Substitutions in an antibody Fv against a HicB family antitoxin

A leucine on a helix, with an arginine and a glutamate close by, was the most distinctive residue of this site on a type II toxin-antitoxin system HicB family antitoxin from Vagococcus fluvialis. None of the binders was made or tested, and all structures and binding effects are predictions.

Target sequence: MELVEYVAVFQELNDQFYVFFPDLPGVETFGNSLVASKEEAEKILQDSIIDTSNIPVATNIGRFEELYPKDILSLVQAKI

Starting Fv: VH: DVQLQESGPSLVKPSQTLSLTCSVTGDSVSGNAWSWIRKFPGNRLEYMGFVLSSGETEYNPSLKSRISITRDTSKNQYYLDLNSVTTEDTATYYCANIELDYWGQGTLVTVSA VL: DIVLTQSPATLSVTPGNSVSLSCRASQSVYGRLHWYQQKSHESPRLLIKYALLLESGIPSRFSGSGSGTDFTLSINSVETEDFGMYFCQQTLEEIGTFGGGTKLEIK

Computed backbone of the complex, before any changes:
Amino acid sequence: MELVEYVAVFQELNDQFYVFFPDLPGVETFGNSLVASKEEAEKILQDSIIDTSNIPVATNIGRFEELYPKDILSLVQAKI
Amino acid sequence: DVQLQESGPSLVKPSQTLSLTCSVTGDSVSGNAWSWIRKFPGNRLEYMGFVLSSGETEYNPSLKSRISITRDTSKNQYYLDLNSVTTEDTATYYCANIELDYWGQGTLVTVSA
Amino acid sequence: DIVLTQSPATLSVTPGNSVSLSCRASQSVYGRLHWYQQKSHESPRLLIKYALLLESGIPSRFSGSGSGTDFTLSINSVETEDFGMYFCQQTLEEIGTFGGGTKLEIK
């Protein structure tokens, strides 16, 4: 079993957390709490990885910490 | 509060290098990421590039052969160098933080023979 | 290259009326579109993040809508302080591009 990690960015929007993956355009979701949104982020990331032959290279979290200095960031794993 | 102030020449001749300084107070240049943006006559905005706290830079592809963004952390300043300017580089130049919520007041640079 | 096309280029309005400003992207930017206001002799000011999120301190008469390629900034009951330039910006790319702007002026 192999794992891949991508950084997710969490934005509070109308009492929900909007989540997107900067390295994976279009992979986005939301949750009603930070905990719930992390769970949804794991689910949508896993669902987005159908073709393992073209997995985008993950950017180091440090770069995104500089680009999104006021946002909550988390590493999210998926099985490949 | 973070404050940014642009300084440099207001007039540059064609083919020369445009060099601008951004002086930062209220935060550390070395601990943050910083941007240059310009506004042309006619109100078109162009994101020129940024420098990360690591020293890594990213530039607008249209400027990549001519632009350099550097820092002097001992002076708490960062810089824009734009080589081989033409009259089309006449613009108001802004320095800003990476989030674009702190901006300098802008400095008009005219490129004219 | 992601091109943002703003329309109209100039919008004349009588204070008290409502307006909508359009930003169209040449390809999907998903929700990664932001709106700025720039008044004469001022630096740009962020109004709306991620198409929908109103920045703190921005009046509730401003709102954003859209996703993908079509985005709208709406101003209900325009006030005299609202006149100036409005720009959209995409941040799908690290070097985000700006639209050409819409000038909102008094009719």

HC and LC mark the binder's heavy and light chains, each numbered sequentially. Every step began from the template, meaning the best design so far.

The first step put tyrosine in place of HC Leu52, phenylalanine in place of LC Tyr50 and methionine in place of LC Leu53. Binding was expected to decrease. HC Tyr52 lay against target Arg63 and Glu66 as the leucine had. Both LC residues kept their partners and added target Tyr18, so the contacts did not explain the loss.

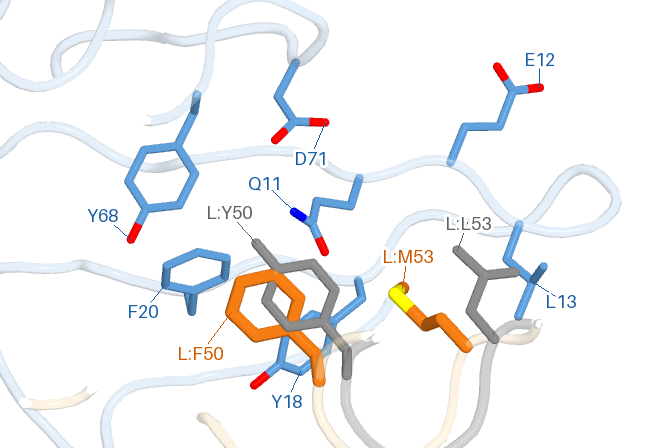
LC Tyr50 to phenylalanine and Leu53 to methionine near target Gln11, Leu13, Tyr18 and Phe20, with old side chains gray, new ones orange and the target blue. The close-ups each come from a single predicted structure, whose polar contacts are dashed; the text counts only contacts that most of the models share.

Leucine in place of HC Ser54, in CDR-H2, left predicted affinity about the same. Either side chain only grazed target Glu66, and the template stayed.

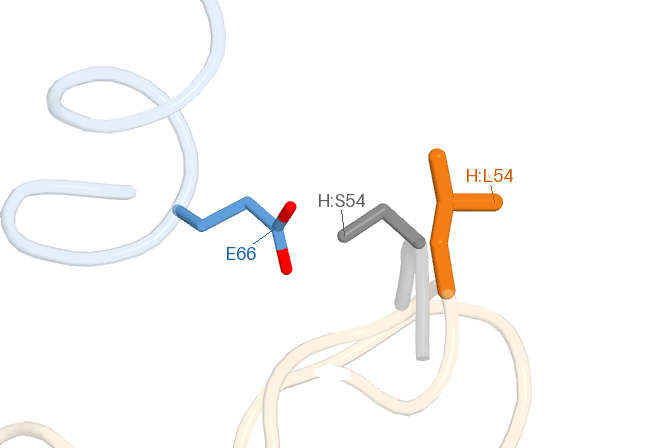
HC Ser54 to leucine beside target Glu66.

Taken together, aspartate in place of HC Phe50 and glutamate in place of HC Leu52 appeared to disfavor modelled binding heavily. No reliable pose emerged. The phenylalanine had covered target Leu67, and the leucine had rested on target Arg63 and Glu66. Two carboxylates probably suited neither a hydrophobic leucine nor an acidic neighbor.

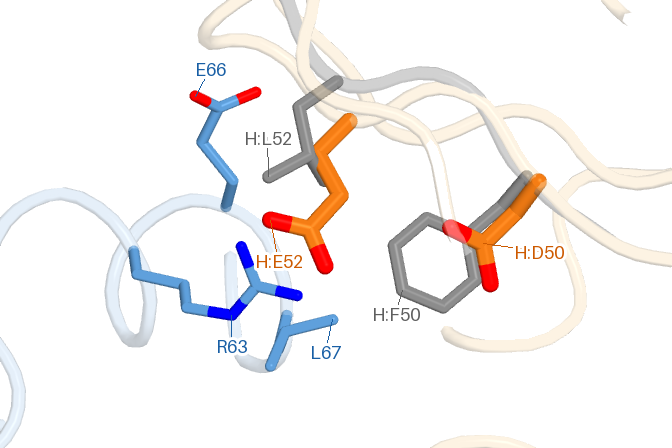
HC Phe50 to aspartate and Leu52 to glutamate, laid onto the template's pose near target Arg63, Glu66 and Leu67.

Phenylalanine in place of LC Arg32 made the Fv a far poorer predicted binder, with no dependable placement on the target. This CDR-L1 arginine had leaned on target Phe20 and hydrogen-bonded to the backbone of target Phe21. A rigid ring presumably could not match its reach and polar tip.

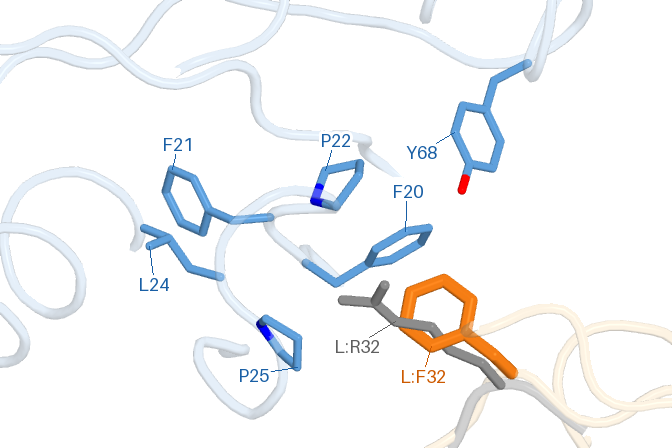
LC Arg32 to phenylalanine, laid onto the template's pose near target Phe20, Phe21 and Pro22.

For asparagine in place of HC Ala33 with arginine in place of HC Ser53, computed binding deteriorated. Asn33 bonded to the backbone of target Glu66, which the alanine had only brushed. Arg53 bonded to the backbone of target Glu65, giving up the serine's bonds to Glu66, though HC Ser54 gained one. Meanwhile HC Ile98 left target Leu67 and Pro69, and HC Glu56 came near Glu66, a like charge. Those costs may have outweighed the new bonds.

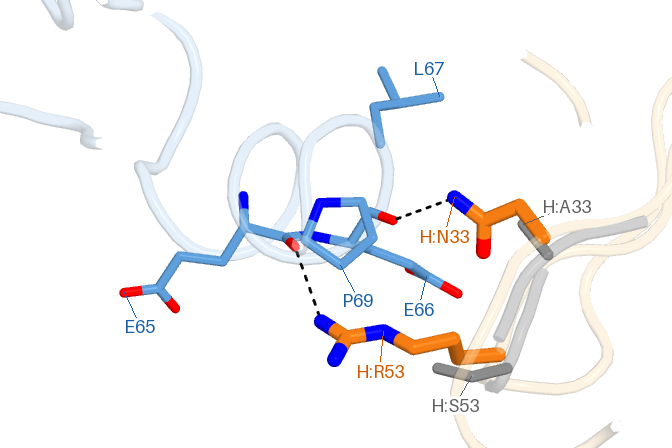
HC Ala33 to asparagine and Ser53 to arginine near target Glu65, Glu66 and Leu67, with the old binder laid onto the new pose.

With arginine in place of LC Tyr30, one would expect much weaker binding. The tyrosine had lain over the target loop at Pro25 and Gly26. The arginine went instead to target Tyr18 and formed a salt bridge with target Glu28. The pose shifted, HC Ile98 lost target Leu67 and Pro69, and HC Glu99 lost its salt bridge with target Lys70. The new ion pair was apparently poor compensation.

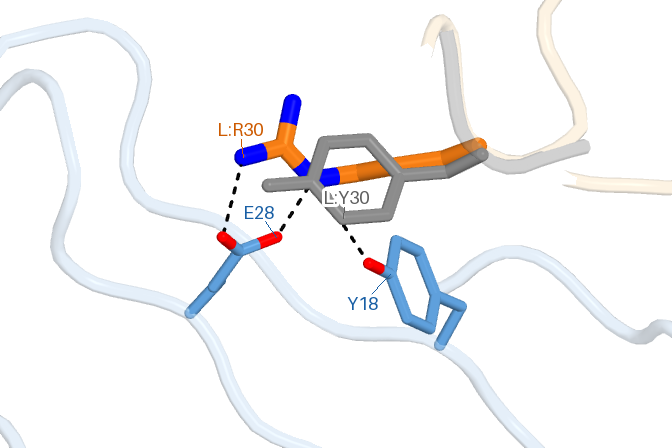
LC Tyr30 to arginine near target Tyr18 and Glu28, with the old binder laid onto the new pose.

With serine in place of HC Gly31 and glycine in place of HC Ser53, binding was expected to increase. Ser31 just reached target Pro69, where the glycine had made no lasting contact. Gly53 kept the backbone bond to target Glu66, and HC Ser54 replaced the lost side-chain bond. HC Asn32 settled on Pro69 and LC Leu52 on target Phe30, although the HC Glu99 salt bridge and LC Glu94's contact with target Leu67 disappeared. Neither substitution could be credited alone, and both entered the template.

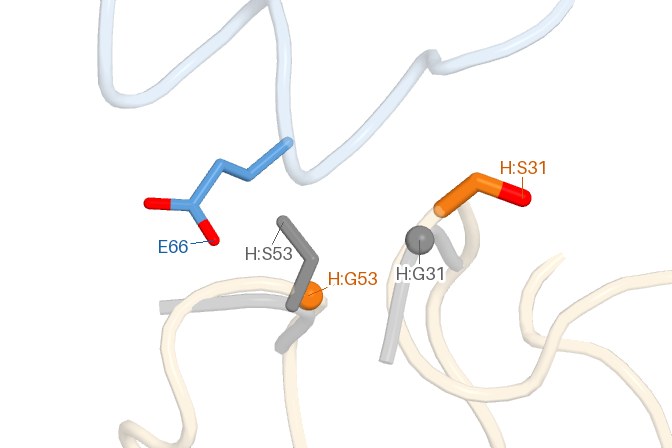
HC Gly31 to serine and Ser53 to glycine, with target Glu66 drawn and the old binder laid onto the new pose.

Lysine in place of HC Phe50 plus threonine in place of HC Ile98 sharply decreased predicted affinity, leaving no trustworthy pose. Both original residues had covered target Leu67, and the isoleucine, in CDR-H3, had also met target Pro69. A charge and a smaller polar group likely stripped away that hydrophobic cover.

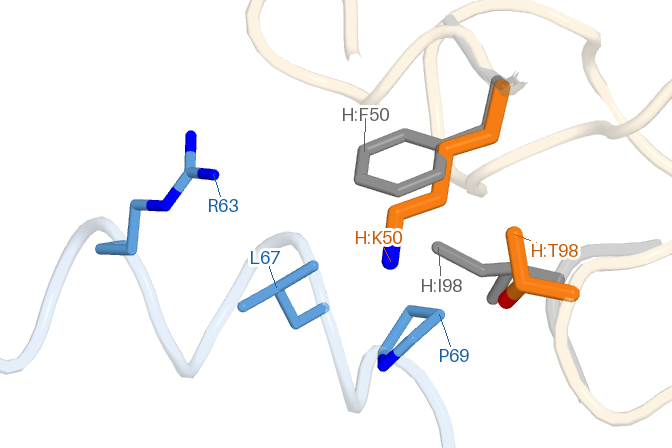
HC Phe50 to lysine and Ile98 to threonine, laid onto the template's pose near target Arg63, Leu67 and Pro69.

Taken on its own, glycine in place of LC Thr91 appeared roughly neutral for modelled binding. Neither residue touched the target consistently. LC Arg32 lost its contacts with target Pro22 at no evident cost, and the threonine was retained.

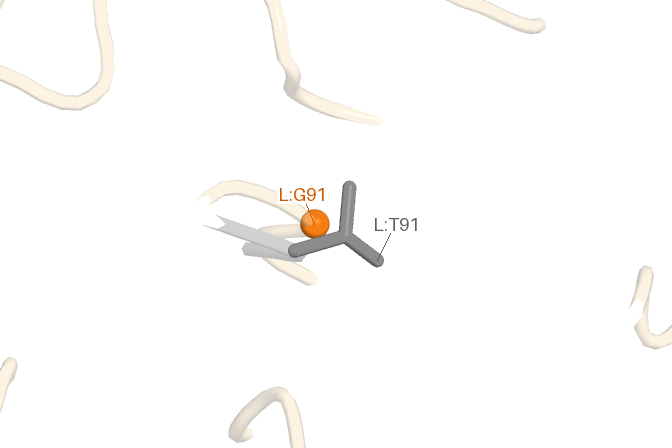
LC Thr91 to glycine, with no target residue near enough to draw.

Arginine in place of LC Tyr30, now on the updated template, made the Fv a much poorer predicted binder. It kept target Gly26 but lost target Pro25, and HC Glu99 approached target Asp71, another acid. Both attempts gave up the ring's contact with the proline, suggesting that this packing mattered.

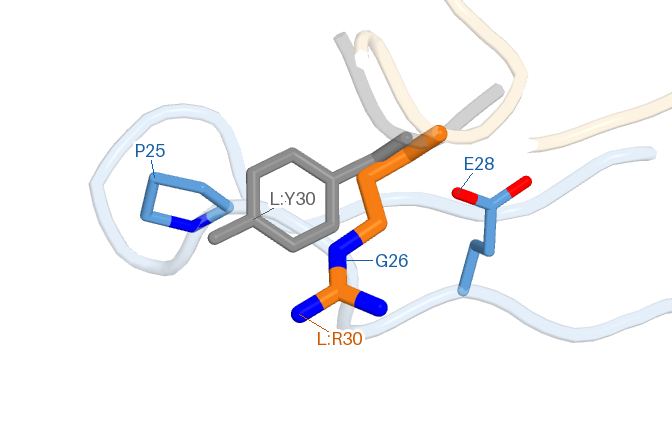
LC Tyr30 to arginine near target Pro25, Gly26 and Glu28.

For serine in place of LC Gly31, computed binding improved. The glycine had only skimmed target Tyr18 and Glu28, whereas the serine packed against the former and hydrogen-bonded to the latter. A small hydroxyl side chain seemed well matched to a ring beside a carboxylate. LC Arg32 again let go of target Pro22, and this variant became the template.

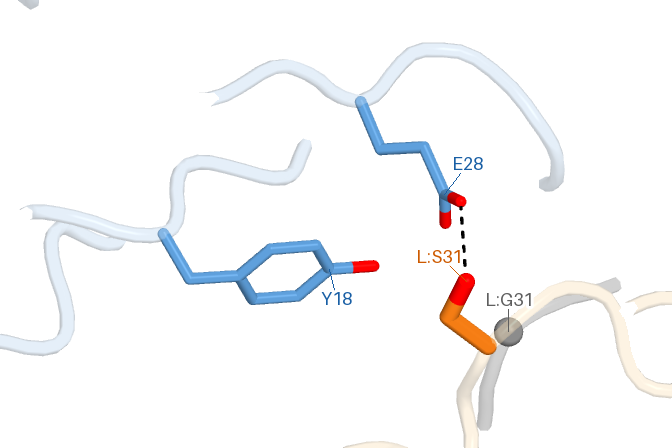
LC Gly31 to serine beside target Tyr18 and Glu28.

With leucine in place of LC Ser31 and aspartate in place of LC Glu94, one would expect weaker binding. The leucine touched target Tyr18 and Phe30 but could not bond to target Glu28, and LC Leu52 lost Phe30. Asp94 preserved the salt bridge with target Arg63, so the missing hydrogen bond was the likelier cause, though it was not isolated.

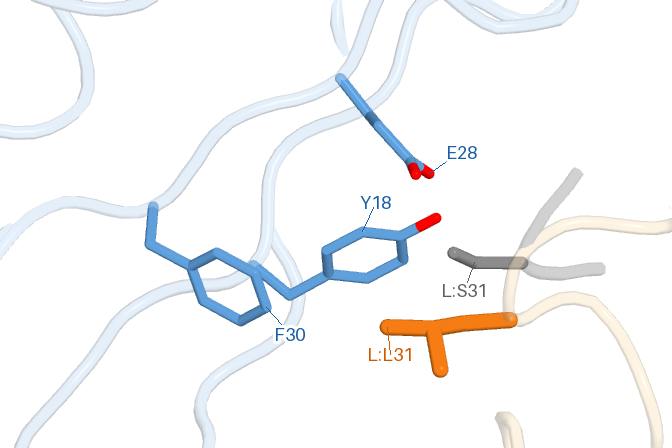
LC Ser31 to leucine near target Tyr18, Glu28 and Phe30.

With aspartate in place of LC Leu53, binding was expected to fall steeply, and no credible pose was found. This CDR-L2 leucine had sat on target Leu13, Tyr18 and Phe30, a hydrophobic strand surface where burying a carboxylate would probably be costly.

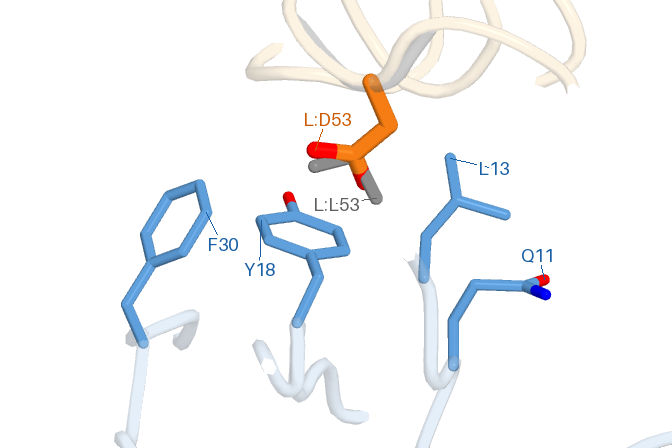
LC Leu53 to aspartate, laid onto the template's pose near target Leu13, Tyr18 and Phe30.

Glycine in place of HC Thr57, proline in place of LC Tyr50 and phenylalanine in place of LC Leu53 together increased predicted affinity. HC position 57 stayed clear of the target. The tyrosine had contacted target Gln11, Tyr18 and Phe20, while the proline took target Leu13, Tyr18 and Phe30, the leucine's former partners. Phe53 covered target Leu13, Gln16 and Phe30. LC Arg32 gained Tyr18 and LC Glu94 regained target Leu67, while HC Gly53 and LC Lys49 lost hydrogen bonds. A compact ring beside a larger one may have fitted the strands better, but the shares could not be separated. All three were carried forward.

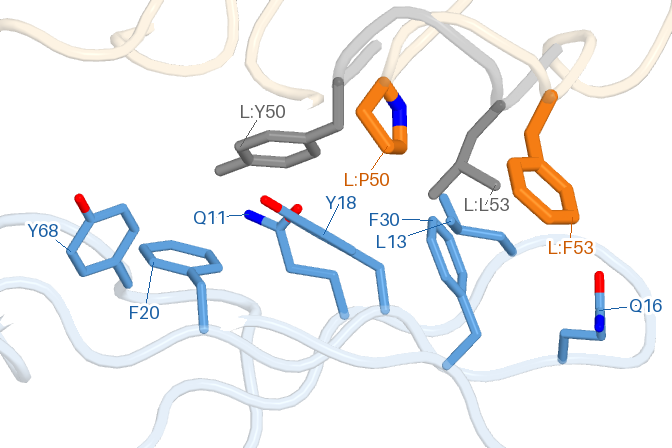
LC Tyr50 to proline and Leu53 to phenylalanine near target Leu13, Gln16, Tyr18 and Phe30.

As a group, aspartate in place of HC Ala33, tyrosine in place of HC Ser54 and tyrosine in place of LC Leu92 appeared to disfavor modelled binding strongly. The pose became uncertain. Ser54 had been hydrogen-bonding to target Glu66, while Ala33 had lightly touched Glu66 and target Pro69, and Leu92 target Pro25. An acid near Glu66, disrupted serine bonds or added bulk could each have contributed.

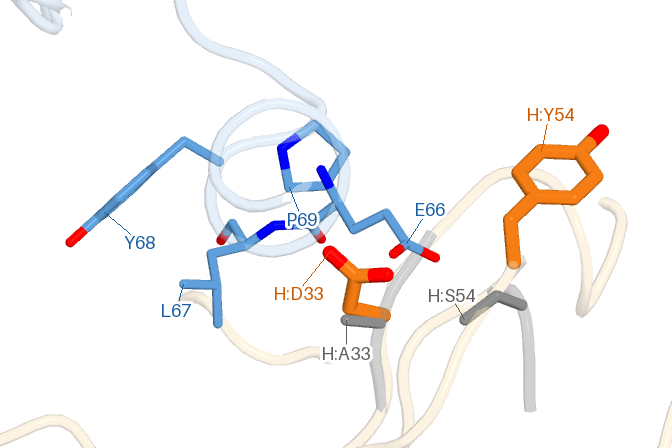
HC Ala33 to aspartate and Ser54 to tyrosine, laid onto the template's pose near target Glu66, Leu67 and Pro69.

The best design overall therefore carried HC Ser31, Gly53 and Gly57 with LC Ser31, Pro50 and Phe53. It had a confidently modelled interface and was predicted to bind far better than the start.

Final Fv: VH: DVQLQESGPSLVKPSQTLSLTCSVTGDSVSSNAWSWIRKFPGNRLEYMGFVLGSGEGEYNPSLKSRISITRDTSKNQYYLDLNSVTTEDTATYYCANIELDYWGQGTLVTVSA VL: DIVLTQSPATLSVTPGNSVSLSCRASQSVYSRLHWYQQKSHESPRLLIKPALFLESGIPSRFSGSGSGTDFTLSINSVETEDFGMYFCQQTLEEIGTFGGGTKLEIK

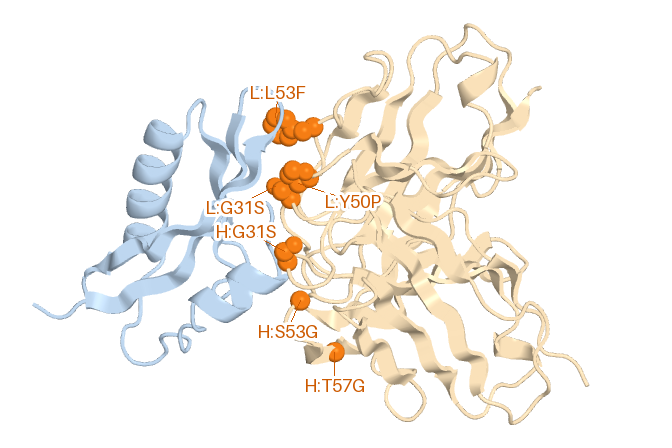
The whole final complex, with the target pale blue, the binder pale orange and side chains that differ from the start as orange spheres.

On the target helix, the predictions favored hydrophobic cover for Leu67 from HC Phe50, Leu52 and Ile98, and a small hydroxyl at HC Ser54 for Glu66. Acids stayed around the basic residues, with HC Glu56, HC Glu58 and LC Glu94 at target Arg63 and HC Asp101 at target Lys70, though these were little probed. On the strands, the predictions favored nonpolar rings at LC Pro50 and Phe53 over target Leu13 and Phe30, LC Ser31 bonding to target Glu28, and LC Arg32 across target Tyr18 and Phe20. The target's Pro25 loop was better served by LC Tyr30 than by arginine. The things to avoid were charges against either hydrophobic patch, phenylalanine at LC position 32, and new contacts gained at the expense of the packing on target Leu67.